# Shaping a helical minibinder against a phasin

A lone histidine, its ring able both to pack and to form hydrogen bonds, stands out in the helical binding site of our target, a phasin family protein from Geminicoccus.

Target sequence: MDGSNQLLTWWHAWLRLPLTLSAESLRFASRRCTAHADNMAALATCTSVREAAELQSAFTQRMLADYRDEAELLMREASEAVPSSRAA

Starting binder, 63 residues: SRKARELAEILIAIEANDIKVEGLVQRERREGESDELDREIERTLIEIIRLHERARTVAKSPD

In silico complex, binder last:
């Protein structure tokens, strides 16, 4: 019983996890591309180097937060794909 | 594809320069403005713009 549950869990992780990660990775890449396009459009409206620097600082802070959120999401999805919780 | 890989590499370079600008801006806030920091920020912003132009050109090219 326990052995077959672990094998099934492993098999789901190897099949379900790659599909889930691939789908989320594509969505994340799409969001990154949109963000860069929006950033370029905003930079085109800047009238000073100072304005552009402030815009880029805010964009970079948003970007780093998005990468952190994506890492946390992927870790959560991996955790849900492998339901055995404790080794004890 | 070669087009998708080239676009990804350009976007990674853009993000690296974004981080560089943020570091320079934060340093300027802590240490005060200087002509050297202002010039470095400007140079990095120009590089970001150039990288966006390259990405746009590659995106329009045939795959």

The structures and binding effects described here all come from computation, not from measurement. Each variant changes the binder and is compared with the reference, the best design so far.

## 1. p.Leu11Lys and p.Asp18Asn

Q: What happens when p.Leu11Lys and p.Asp18Asn make the binder's first helix more positive?

A: The variant is a poorer predicted binder. In the reference, Leu11 rests against target His36, while Asp18 hydrogen-bonds to target Gln56 and touches Phe59 and Thr60. The variant cannot be placed reliably on the target, so neither change can be singled out.

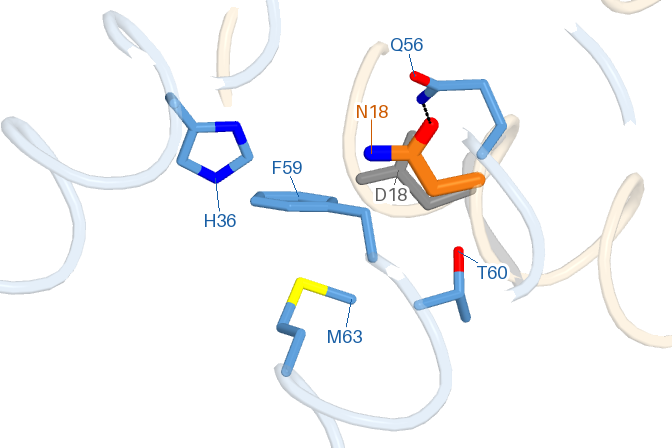
The binder change p.Asp18Asn, old side chain gray and new one orange, with target Gln56, Phe59 and Thr60 in blue. These views use one predicted model apiece and draw its polar contacts as dashes; the text follows the consensus of the predictions, so the two can differ.

## 2. p.Glu22Leu and p.Asp38Glu

Q: How does p.Glu22Leu in helix 1 fare alongside p.Asp38Glu in helix 2?

A: The pair gives a better predicted binder, which becomes the reference. Leu22 gives up glutamate's hydrogen bonds to target Ser57 and Gln61 and lies against Ser57, Thr60 and Gln61. Binder position 38 loses its salt bridge to target Arg50. Nonpolar packing may suit the carbon atoms of the patch around Thr60, though the changes are not separated here.

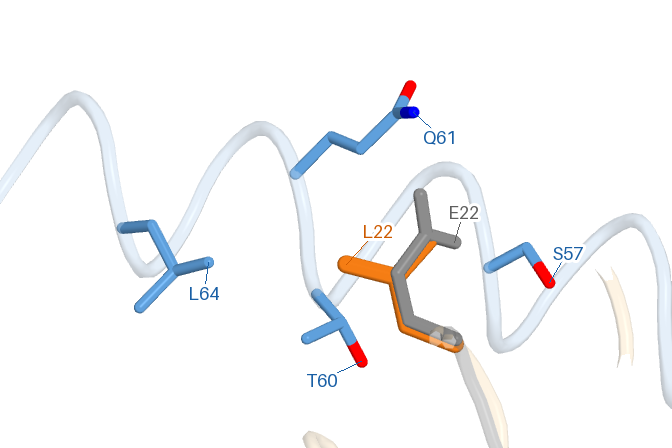
The change p.Glu22Leu beside target Ser57, Thr60 and Gln61.

## 3. p.Val21Leu and p.Glu40Arg

Q: What follows from p.Val21Leu in helix 1 and the charge reversal p.Glu40Arg in helix 2?

A: This is a better predicted binder, and both changes carry forward. Leu21 meets target Gln56 just as valine does, and position 40 has no lasting contact with the target in either form. The contacts leave the gain unexplained.

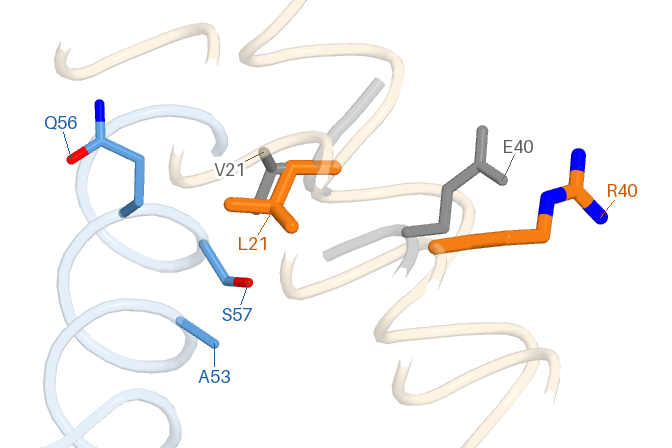
The changes p.Val21Leu and p.Glu40Arg, with target Ala53, Gln56 and Ser57.

## 4. p.Asp18Ala and p.Val25Tyr

Q: Suppose p.Asp18Ala shrinks one helix 1 side chain while p.Val25Tyr enlarges another?

A: We get a far poorer predicted binder, with no dependable bound arrangement. Alanine cannot reproduce the hydrogen bond from Asp18 to target Gln56. Tyrosine might also crowd target Ala53 and Ser57, which Val25 only grazes. Either change could be responsible.

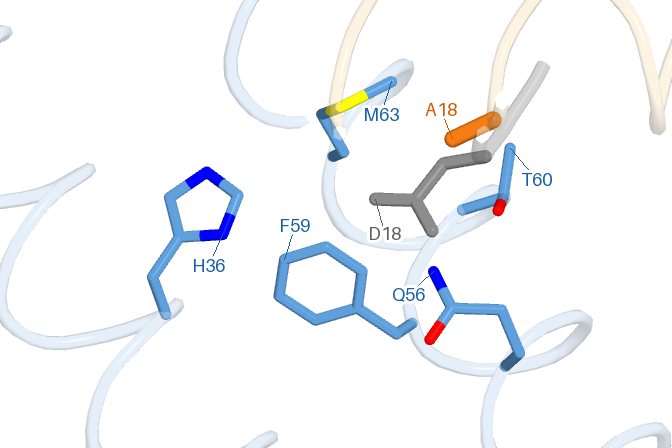
The change p.Asp18Ala with target Gln56, Phe59 and Thr60.

## 5. p.Glu15Tyr

Q: What does p.Glu15Tyr, in helix 1, do by itself?

A: It makes a far poorer predicted binder. Glu15 hydrogen-bonds to target His36 and Tyr67 and leans on Met63. The variant's position on the target is uncertain, but a bulky phenol probably cannot stand in for a carboxylate linking those polar rings.

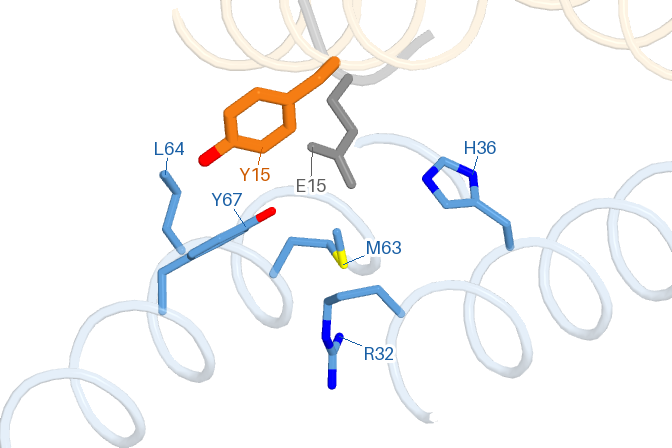
The change p.Glu15Tyr with target His36, Met63 and Tyr67.

## 6. p.Glu15Tyr and p.Leu22Ala

Q: And if p.Glu15Tyr comes with p.Leu22Ala, two turns along the helix?

A: This too is a far poorer predicted binder than the reference, and no trustworthy complex emerges. Besides losing the Glu15 carboxylate, it sheds most of the side chain that covers target Ser57, Thr60 and Gln61. Since the tyrosine is so costly alone, alanine's own effect is unknown.

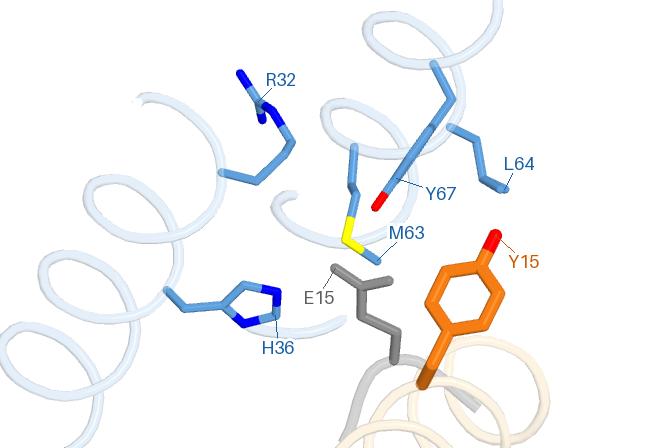
The change p.Glu15Tyr amid target Arg32, His36, Met63 and Tyr67.

## 7. p.Ile14Val and p.Asp18Phe

Q: How does helix 1 take p.Ile14Val together with p.Asp18Phe?

A: The result is a far poorer predicted binder whose docking is unresolved. In the reference, Ile14 just brushes target His36, and Asp18 engages target Gln56 and Thr60. A rigid ring may be too bulky at position 18, although the valine could contribute.

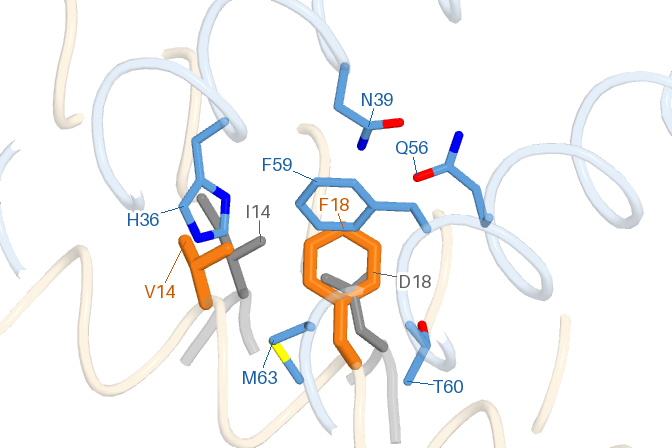
The changes p.Asp18Phe and p.Ile14Val, with target His36, Gln56, Phe59 and Thr60.

## 8. p.Leu22Tyr

Q: What comes of putting a ring and a hydroxyl on helix 1 with p.Leu22Tyr?

A: A poorer predicted binder results. Tyr22 keeps leucine's target partners and adds a hydrogen bond to Gln61. Binder Ile14 now meets target His36, and binder Asp18 shifts its packing from target Thr60 to Phe59. Perhaps the ring disturbs the seating of the helix more than the new bond repays.

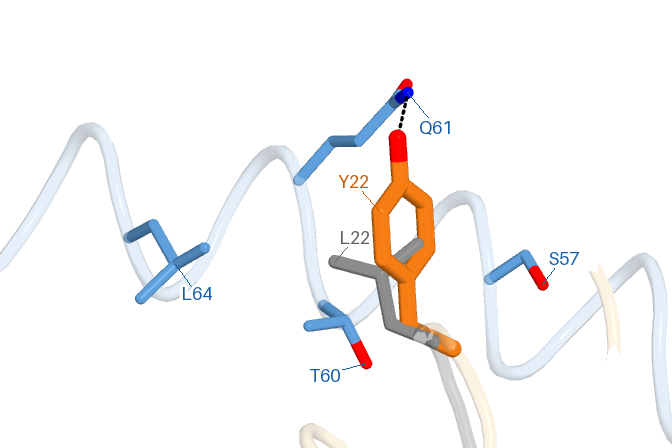
The change p.Leu22Tyr beside target Ser57, Thr60 and Gln61.

## 9. p.Leu21Met

Q: Does p.Leu21Met, exchanging one nonpolar helix 1 residue for another, matter?

A: Yes, the variant is a far poorer predicted binder. Leu21 sits against target Gln56, whereas Met21 lies against Ala53. A branched side chain may hold the Gln56 contact better than a flexible one, though this hardly explains so large a loss.

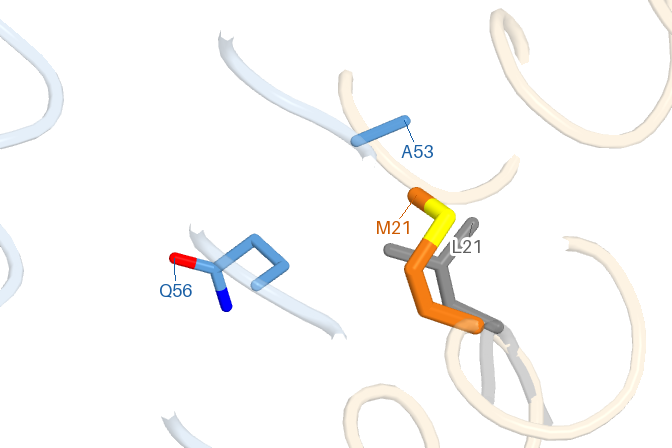
The change p.Leu21Met with target Ala53 and Gln56.

## 10. p.Glu33Gln and p.Leu45Phe

Q: What about p.Glu33Gln in the loop with p.Leu45Phe in helix 2?

A: Together they yield a far poorer predicted binder. Position 33 only skims target Arg50 either way. Phe45 keeps target Ala52 but trades Ala53 for Leu43, and binder Arg29 loses its salt bridge to target Glu54. Alanines let helices approach closely, so a ring here may wedge them apart.

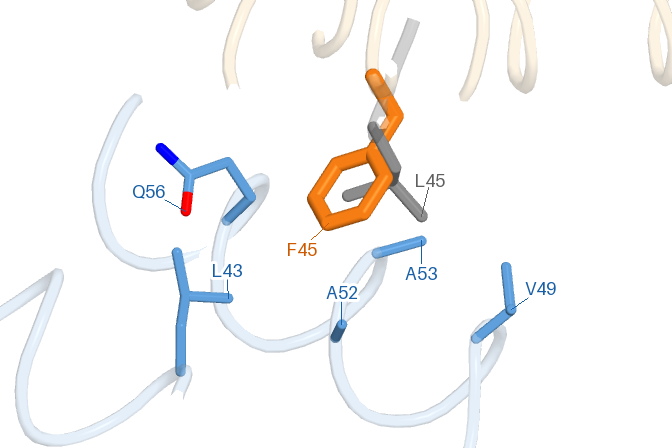
The change p.Leu45Phe with target Leu43, Ala52 and Ala53.

## 11. p.Leu11Asn and p.Leu45Val

Q: Where do p.Leu11Asn and p.Leu45Val, replacing a leucine in each helix, leave us?

A: They leave us with a poorer predicted binder. Asn11 scarcely reaches target His36, which also loses its hydrogen bond to binder Glu15. Val45 retains target Ala53 but lets go of Ala52. Binder Leu21 picks up Ala53, apparently too little to offset the thinner packing at the changed sites.

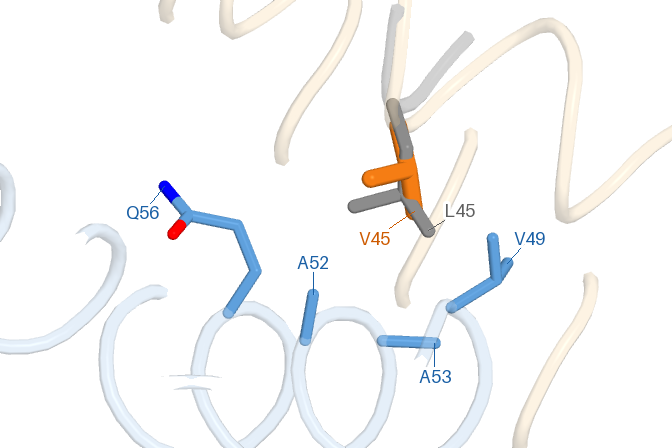
The change p.Leu45Val with target Val49, Ala52 and Ala53.

## 12. p.His52Tyr

Q: What is the effect of exchanging rings in helix 2 with p.His52Tyr?

A: The variant is a better predicted binder and takes over as the reference. His52 touches only target Met40. Tyr52 nestles against His36, Met40 and Leu43 and hydrogen-bonds to His36 and Asn39, while binder Ile14 gains contact with target His36. A larger ring with a polar tip seems to match this partly greasy, partly polar patch.

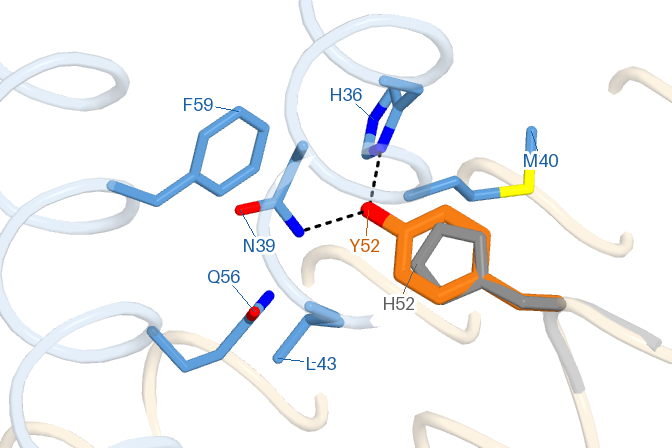
The change p.His52Tyr among target His36, Asn39, Met40 and Leu43.

## 13. p.Leu22Glu and p.Tyr52His

Q: What if p.Leu22Glu and p.Tyr52His restore two starting residues?

A: That makes a far poorer predicted binder. Glu22 regains hydrogen bonds to target Ser57 and Gln61 but packs only against Thr60. His52 bonds to target Asn39 and touches Met40, losing His36 and Leu43. Binder Ile19 and Ile48 also part from target Leu64 and Gln56, respectively. The polar bonds appear not to compensate for the lost packing.

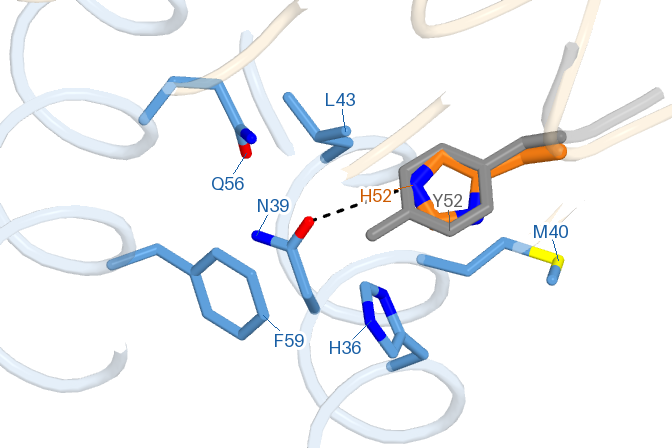
The change p.Tyr52His with target His36, Asn39, Met40 and Leu43.

## 14. p.Tyr52Phe

Q: How does the design respond when p.Tyr52Phe removes just a hydroxyl?

A: It becomes a poorer predicted binder. Phe52 stays against target His36 and Met40, but the hydrogen bonds to His36 and Asn39 vanish, as does contact with Leu43. Binder Ile14 and Ile48 lose their packing too. This single change suggests that the hydroxyl helps anchor the ring.

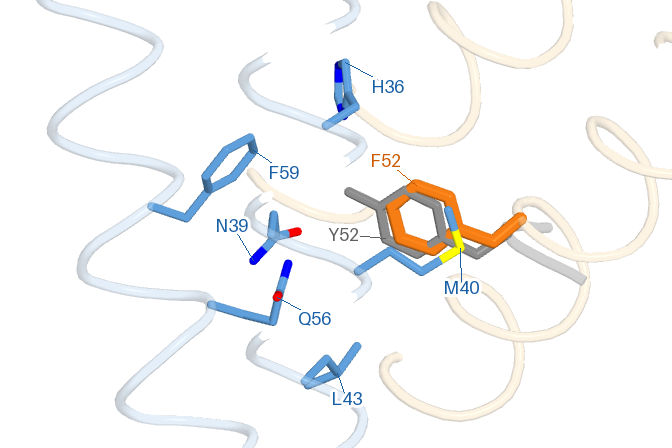
The change p.Tyr52Phe with target His36, Asn39, Met40 and Leu43.

## 15. p.Ile19Leu and p.Leu22Met

Q: What does reshaping the nonpolar face of helix 1 with p.Ile19Leu and p.Leu22Met produce?

A: It produces a poorer predicted binder. Leu19 keeps target Met63 and Leu64, while Met22 leaves target Ser57 and reaches Leu64. Binder Glu38 gains a salt bridge to target Arg50. Uncovering Ser57 may matter, but the two changes cannot be disentangled.

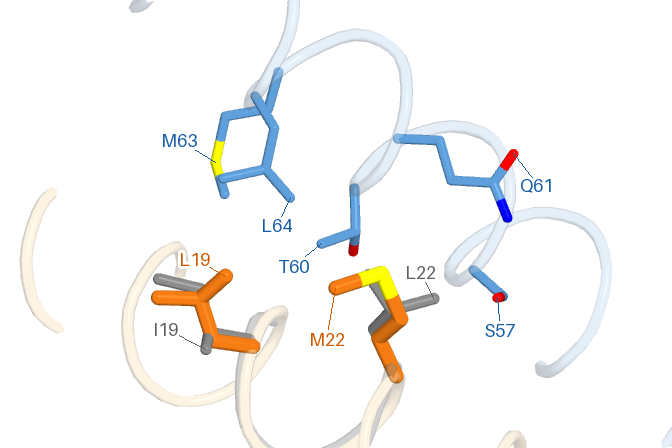
The changes p.Leu22Met and p.Ile19Leu, with target Ser57, Thr60, Met63 and Leu64.

## 16. p.Leu22Ile

Q: Does moving a single methyl branch, as p.Leu22Ile does, make a difference?

A: It does: this is a far poorer predicted binder. Ile22 holds target Thr60 and Gln61 but loses Ser57, and the backbone hydrogen bond between binder Asp18 and target Thr60 disappears. Branching next to the backbone plausibly alters how the helices meet.

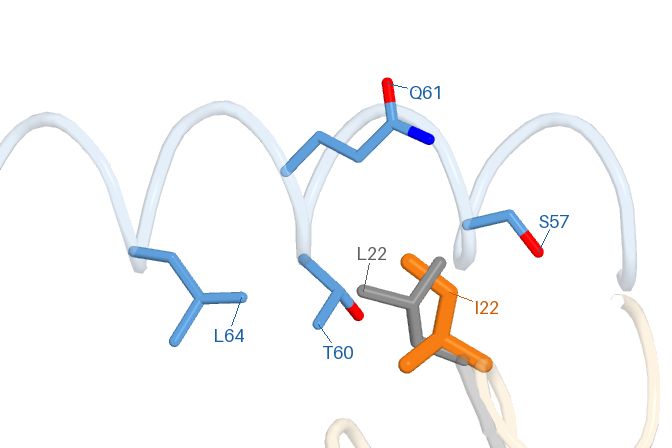
The change p.Leu22Ile beside target Ser57, Thr60 and Gln61.

## 17. p.Leu11Ile, p.Asp18Leu and p.Arg43Glu

Q: How do p.Leu11Ile and p.Asp18Leu in helix 1 combine with p.Arg43Glu in helix 2?

A: They give a better predicted binder, now the reference. Ile11 still meets target His36, and position 43 remains without a stable partner. Leu18 forfeits the hydrogen bond to target Gln56 but keeps the backbone bond with Thr60, and its packing extends from Gln56 and Thr60 to Phe59. Binder Ile14 and Ile48 lose contacts. Leucine against an aromatic ring is a plausible source of the gain, but no variant isolates it.

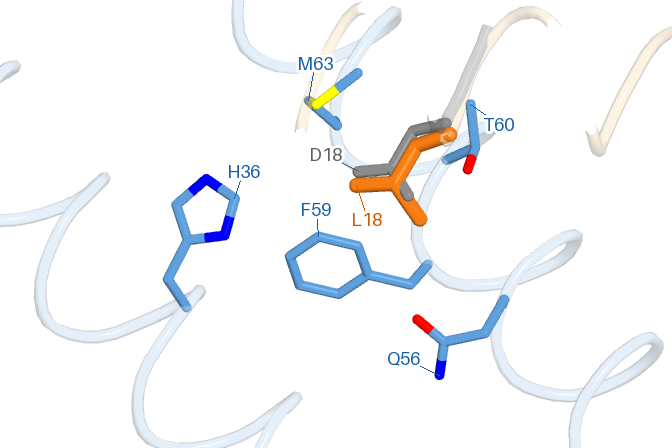
The change p.Asp18Leu with target Gln56, Phe59 and Thr60.

## 18. p.Leu18Met and p.Tyr52Phe

Q: What happens when p.Leu18Met accompanies p.Tyr52Phe?

A: The variant is a far poorer predicted binder, with no convincing placement on the target. Phe52 lacks the hydroxyl for bonding to target His36 and Asn39, and Met18 may fit target Gln56, Phe59 and Thr60 less snugly than leucine. The phenylalanine alone costs less in variant 14, hinting that methionine adds to the loss, although the references differ.

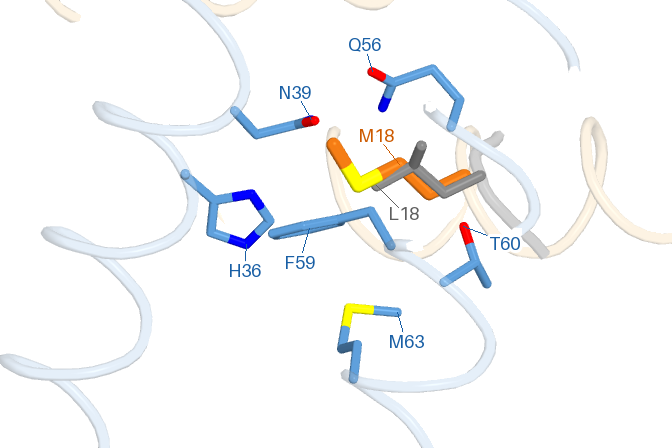
The change p.Leu18Met with target Gln56, Phe59 and Thr60.

## What the target wants

The best design overall is variant 17, a far better predicted binder than the start. It carries p.Leu11Ile, p.Asp18Leu, p.Val21Leu, p.Glu22Leu, p.Asp38Glu, p.Glu40Arg, p.Arg43Glu and p.His52Tyr.

Final sequence: SRKARELAEIIIAIEANLIKLLGLVQRERREGESDELERRIEETLIEIIRLYERARTVAKSPD

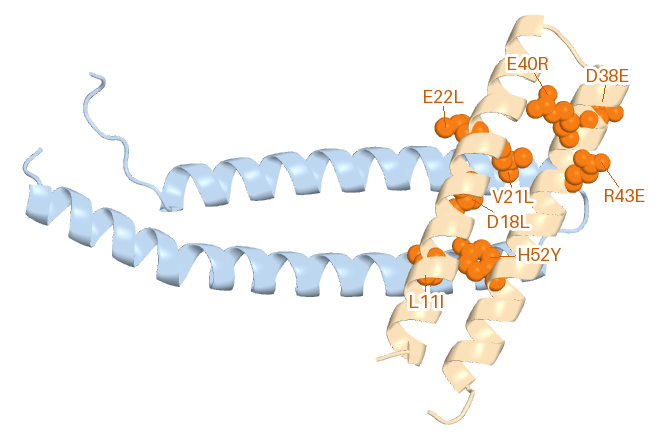
The final complex, with the target pale blue, the binder pale orange and side chains that differ from the start as orange spheres.

Around target His36, the predictions favor specific hydrogen-bonding partners: binder Glu15, which also bonds to target Tyr67, and binder Tyr52, which also bonds to target Asn39 and covers Met40 and Leu43. Leucine or isoleucine at binder position 11 completes this patch.

Along the target stretch from Val49 to Leu64, they favor medium-sized aliphatic side chains, even opposite polar residues: leucines at binder positions 18, 21, 22 and 45, with Ile19 alongside. Single changes support the leucines at 21 and 22, while the rest depend on combined changes. At the edge, the modelled complex has salt bridges from binder Glu28 and Glu33 to target Arg50, and from binder Arg29 to target Glu54, none tested alone.

On the binder, the predictions disfavor tyrosine at 15 or 22, methionine at 21, isoleucine at 22, loss of the hydroxyl at 52 and, less certainly, phenylalanine at 18 or 45. Along the leucine face, they favor a matching shape over extra bulk or an extra hydrogen bond.